Substitutions in a minibinder against an ArsR family regulator

The target is an ArsR family transcriptional regulator from Pseudomonadota.

Target sequence: MDVLRDNTQRAAGLLKSLANPDRLLLLCQLVEMERSVTELESLTGIRQPTLSQQLGVLRNEGLVTTRRDGKWVYYRIASPEAMTILGALHQIFCETP

Starting binder sequence: SRLDEAFDTAFDALRNLWDAHKSEVDPEDQEAVEEIFRAFRRARRRGGGSDEELRRLLMRIIEAADDAFVAAEEARRRQQ

A model of the two together, with the target as the first chain:
């Protein structure tokens, strides 16, 4: 019972982030490689504090994780289950024709 | 054509995700989401549809499925 509810909540969380323009853009930048917060700001144009808020949502949903390298924090996709749809959406919405 | 495989992959992934969890969604909300899935299939069959039409339909699927799952979660919380 709890496992089924947890899986549905994860599915809803994934869809919620895919439907959010800022979070979809962030995920698109992370499909190819991990990126620092500074790189994400430059690549997406999303400014603080919104950037930190959106990354926090993605992290709490288990879609991204972090590692530290000195003063730098890098984000990367943490959900291998989501990578199939993220790769496809990256091609569809995030690559220039 | 260049995006055909990506559209089919995204559609199939969304269909699988939806089918795995739709039983918790109210039947009227289920039908609303299913109609958008059908609209995507119709656009693909008519010679592939334009990329812009297919993008719009995929985003409509994502948004509608999200709304349906949120509504289902809210209904469950009221029962708890």
């Amino acid at each position: 019972m709890d496992v089924l509810r947890d899986n549905t909540q994860r599915a809803a969380g994934l869809l919620k982030s895919l439907a959010n323009p800022d979070r979809l853009l962030l995920l698109c930048q992370l499909v190819e490689m991990e990126r620092s917060v500074t790189e994400l700001e430059s690549l997406t144009g999303i400014r603080q504090p919104t950037l930190s808020q959106q990354l926090g949502v993605l992290r709490n949903e288990g879609l991204v994780t972090t590692r530290r390298d000195g003063k730098w924090v890098y984000y990367r996709i943490a959900s291998p289950e989501a990578m199939t749809i993220l790769g496809a959406l990256h091609q569809i919405f995030c690559e220039t024709p | 054509s260049r995006l055909d495989e990506a559209f089919d992959t995204a559609f199939d992934a969304l269909r699988n995700l939806w089918d795995a969890h739709k039983s918790e969604v109210d039947p009227e909300d289920q039908e609303a989401v299913e109609e958008i899935f059908r609209a995507f299939r119709r656009a693909r069959r008519r010679g592939g549809g334009s990329d812009e039409e297919l993008r719009r339909l995929l985003m409509r699927i994502i948004e509608a499925a999200d709304d349906a799952f949120v509504a289902a979660e809210e209904a469950r919380r009221r029962q708890q």

All structures here are computed, and each effect comes from comparing modelled interfaces rather than from measurement.

In the first candidate, L to Y at binder position 14 appears to impair predicted binding severely. The leucine, in helix 1, rests against target I85. The tyrosine reaches instead to target L15, L18 and L89 and hydrogen bonds to the L18 backbone, while binder I62 loses its contact with that residue. The larger ring probably disturbs the surrounding packing.

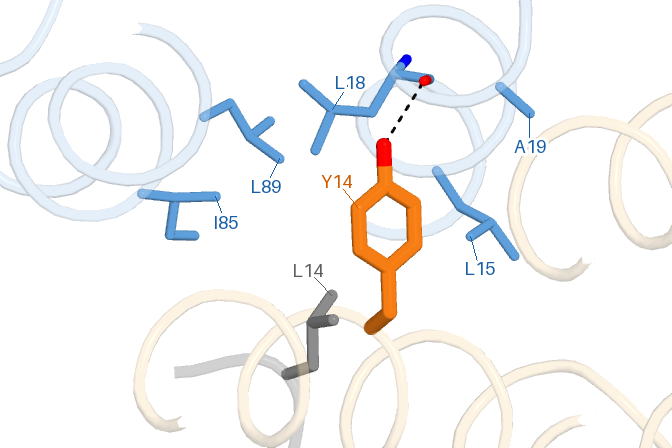
L to Y at position 14, with the old side chain gray, the new one orange, and target L15, L18, I85 and L89 blue. Only one of the repeated predictions is pictured each time, with dashes for its possible hydrogen bonds; the discussion ignores those that don't recur across predictions.

Given V to E at position 70, the model expects improved binding. The valine, in helix 3, has no steady partner, whereas the glutamate forms a salt bridge with target K16. Pairing that charge likely explains the gain, and this candidate becomes the running best.

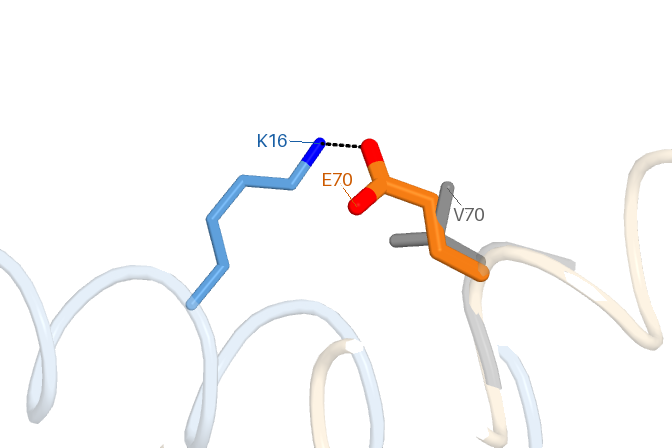
V to E at position 70, beside target K16.

Grafting F to Q at position 69 onto the running best greatly loosens its predicted grip. The phenylalanine covers target A12 and L15, and glutamine keeps only A12. Binder H21 also loses its hydrogen bond to target T8 and its contacts with N7 and A11, so the ring may help seat both binder helices.

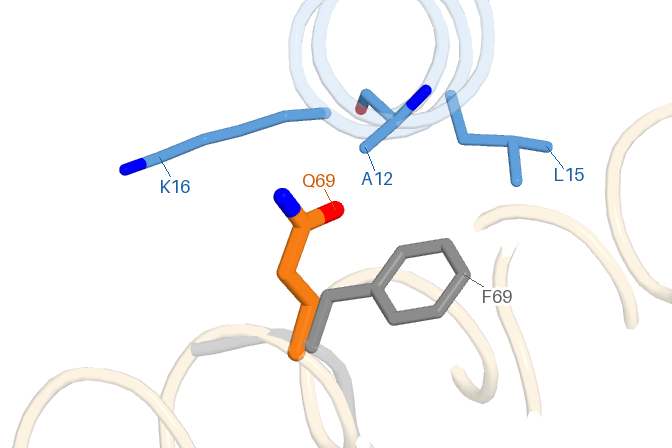
F to Q at position 69 near target A12, L15 and K16, with the old binder laid onto the new pose.

A to I at position 6 is computed to be strongly unfavorable for binding. Both side chains touch target Q91 and I92, but binder T9 now comes away from target A88, and new contacts appear farther off. A branched residue may be too bulky here, shifting helix 1.

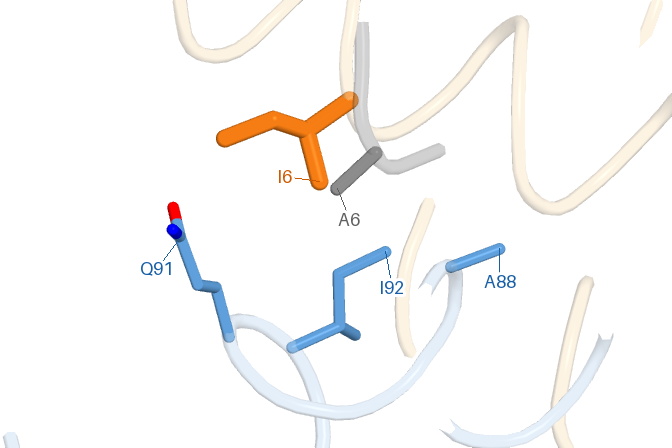
A to I at position 6, with target A88, Q91 and I92.

Together, L to I at position 3, A to F at position 6 and F to M at position 69 appear to impair modelled binding badly. Binder L3 grazes target Q91 and I92, binder A6 sits against them, and binder F69 lies on target A12 and L15. The model cannot place the variant reliably, and no single substitution can be blamed.

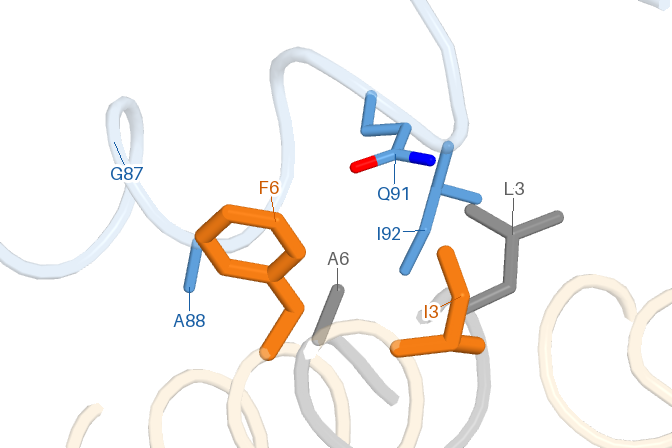
A to F at position 6 and L to I at position 3, near target A88, Q91 and I92.

With L to K at position 17, the model expects sharply diminished binding. The leucine lies against target A11 and L15, and the lysine variant finds no dependable docking position. The likely problem is the cost of burying a charge against nonpolar side chains.

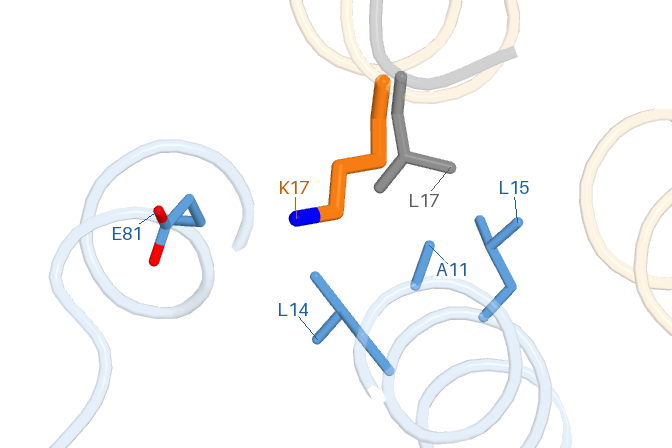
L to K at position 17, with target A11, L14, L15 and E81.

Introducing R to Q at position 55 loosens the running best's predicted grip considerably. Both residues, in helix 3, hydrogen bond to the backbone of target I92 and lean on I92 and F93. The contacts do not explain the loss.

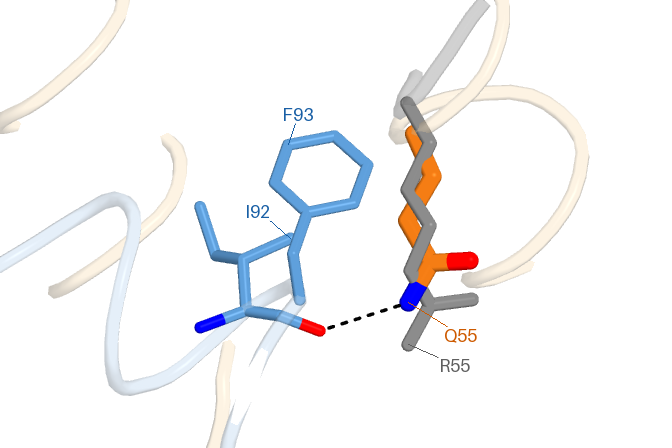
R to Q at position 55, beside target I92 and F93.

L to Q at position 58 is predicted to be unfavorable for binding. The leucine only brushes target I92. Glutamine touches target F93, but binder L14 loses target I85. The leucine may matter mostly for supporting the binder's own helix packing.

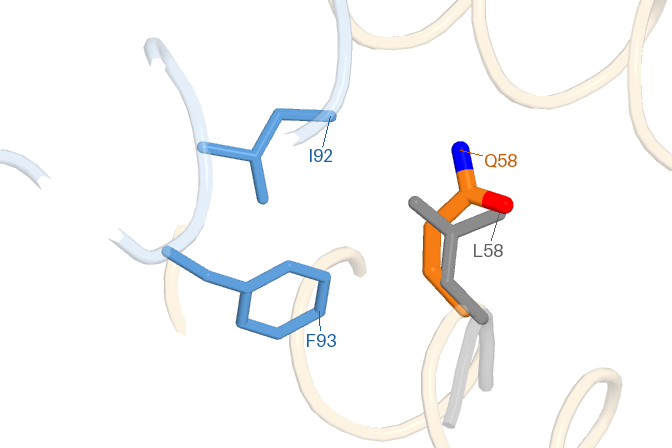
L to Q at position 58, with target I92 and F93.

M to V at position 59 appears to weaken binding in the model. Valine retains the contact with target F93, and binder L58 and A65 pick up target F93 and L15 respectively, but the salt bridge from binder E70 to target K16 disappears. The shorter, branched side chain may change how helix 3 settles.

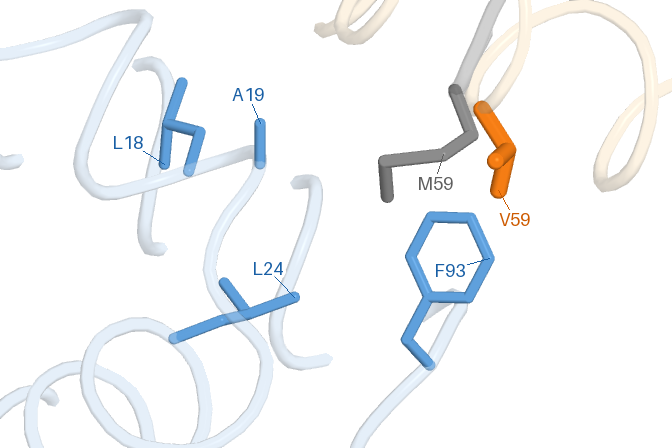
M to V at position 59, among target L18, A19, L24 and F93.

Given E to V at position 73, the model expects stronger binding. The glutamate hardly reaches target Q9, while valine fits against T8 and Q9. Binder M59 also gains target A19, and binder F69 gains target A11. A compact, uncharged residue seems to let helix 3 lie closer, and it joins E70 in the running best.

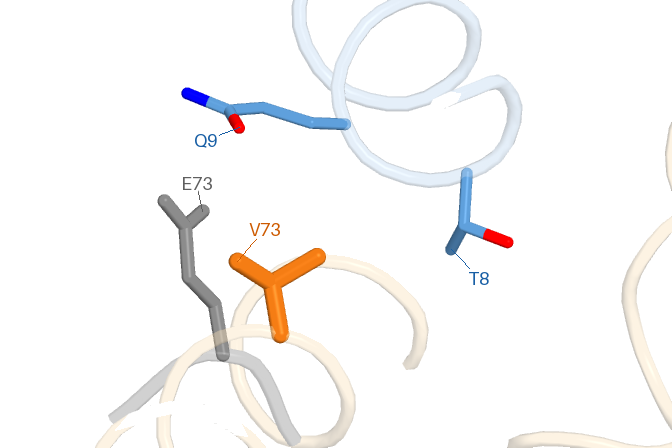
E to V at position 73, beside target T8 and Q9.

Grafting F to Y at position 7 onto the running best leaves its predicted grip about the same. Either ring rests on target I92, so the hydroxyl seems tolerated. A new hydrogen bond from binder E24 to target T8 brings no evident benefit, and the phenylalanine stays.

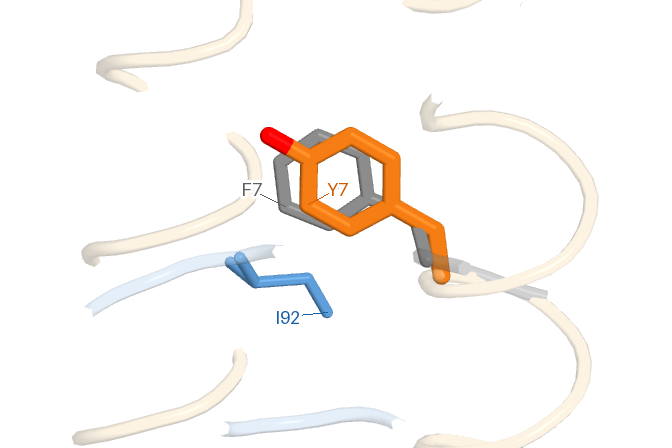
F to Y at position 7, with target I92.

R to Q at position 55, now in the binder carrying V73, is computed to be unfavorable for binding. Again the hydrogen bond to the target I92 backbone and the packing against I92 and F93 survive. Arginine's length or charge may contribute something these contacts do not capture.

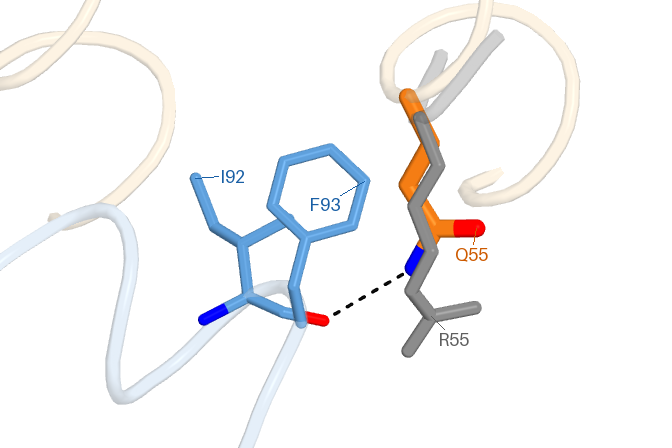
R to Q at position 55, near target I92 and F93.

L to Q at position 14 appears to impair predicted binding severely. With the leucine that meets target I85 replaced, the model settles on no trustworthy arrangement of the complex. A polar amide presumably suits this hydrophobic spot poorly.

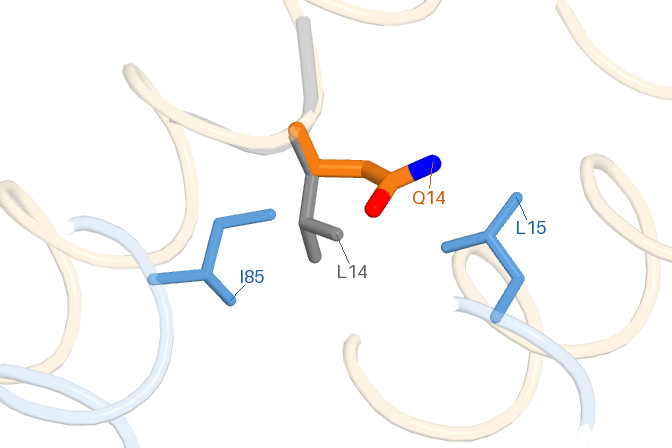
L to Q at position 14 near target L15 and I85, with the variant laid onto the earlier design's pose.

Given L to S at position 14, the model expects greatly diminished binding. Serine scarcely reaches target I85, against which the leucine packs. Tyrosine, glutamine and serine all fare badly, which suggests that this position needs both leucine's size and its nonpolar character.

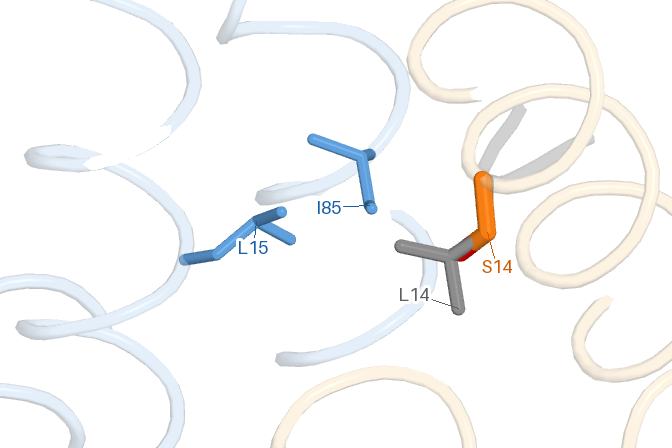
L to S at position 14, with target L15 and I85.

Adding R to Y at position 2, R to Y at position 55 and M to Y at position 59 greatly loosens the running best's modelled grip. Binder residue 2 trades a glancing contact with target P97 for one with Q91. Binder Y55 keeps its packing but lacks the hydrogen bond to target I92, while binder Y59 adds one to the target A19 backbone. Helix 1 contacts also rearrange, with binder H21 losing its hydrogen bond to target T8. Crowding is plausible, though the three effects cannot be separated.

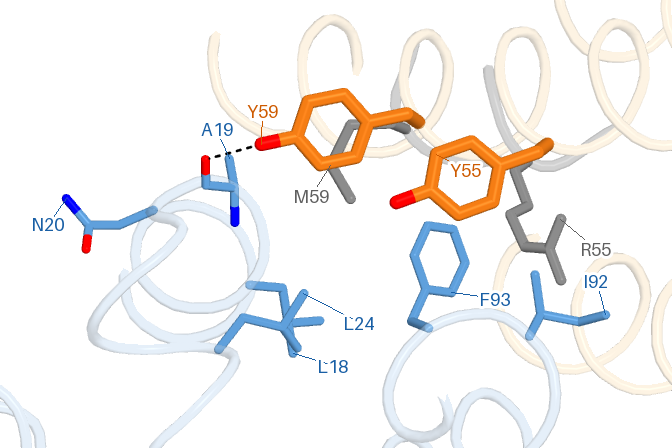
M to Y at position 59 and R to Y at position 55, with target L18, A19, I92 and F93.

The combination of H to L at position 21, D to G at position 66 and R to H at position 76 is predicted to be favorable for binding. Binder L21 stays against target N7 and T8, giving up the histidine's hydrogen bond to T8 and contact with A11. Binder G66 only skims the surface where the aspartate met target L15 and K16. At position 76, a salt bridge with target D6 gives way to packing and a hydrogen bond with target R5. Binder D67 now pairs with target K16, and binder I62 reaches target L89. Helix 3 may have more room to settle, but no substitution earns the credit alone. All three carry forward.

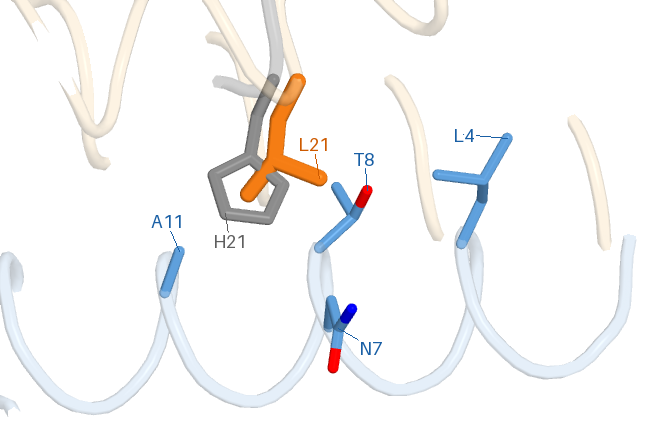
H to L at position 21, with target L4, N7, T8 and A11.

The reversion H to R at position 76 appears to have essentially no effect on predicted binding. Arginine still lies against target R5, without the histidine's hydrogen bond. This suggests that the preceding gain owes more to position 21, position 66 or both. The running best keeps H76.

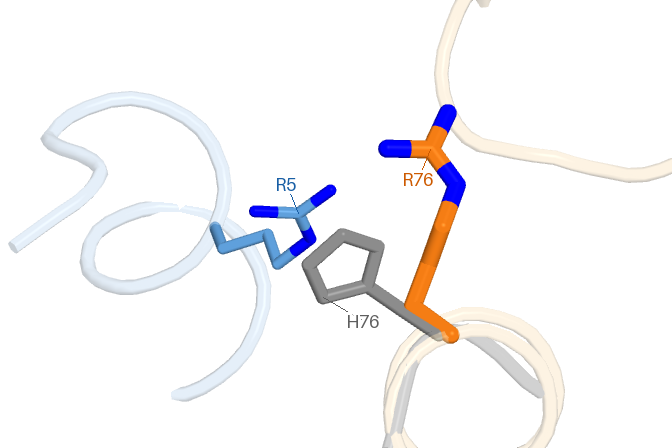
H to R at position 76, beside target R5.

The best design overall carries L21, G66, E70, V73 and H76. Its interface is confidently modelled, and it is predicted to bind far better than the starting design.

Final binder sequence: SRLDEAFDTAFDALRNLWDALKSEVDPEDQEAVEEIFRAFRRARRRGGGSDEELRRLLMRIIEAAGDAFEAAVEAHRRQQ

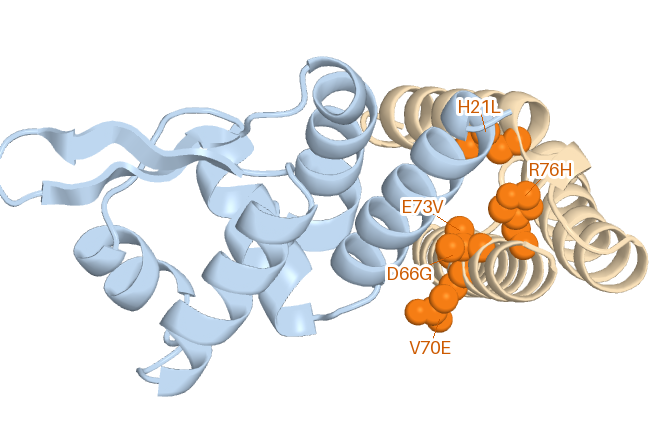
The whole final complex, with the target pale blue, the binder pale orange and the side chains that differ from the start as orange spheres.

The predictions favor a binder whose helices 1 and 3 cover the nonpolar surface formed by target A11, A12, L15, L18, A19, I85, L89, I92 and F93. On the binder, that means a small residue at position 6, an aromatic ring at 7, leucines at 14 and 17, methionine at 59 and phenylalanine at 69, with a supporting leucine at 58. Binder I62 is central too, though untested. Arginine is preferred to glutamine at 55. The predicted gains lie around this core: an acid at 70 facing target K16, a compact nonpolar residue at 73 against target T8 and Q9, and probably leucine at 21 or glycine at 66, which are tested only together. The model disfavors polar or charged replacements in the hydrophobic core, extra bulk at 6 or 14, and a short branched residue at 59, even when such changes create new contacts.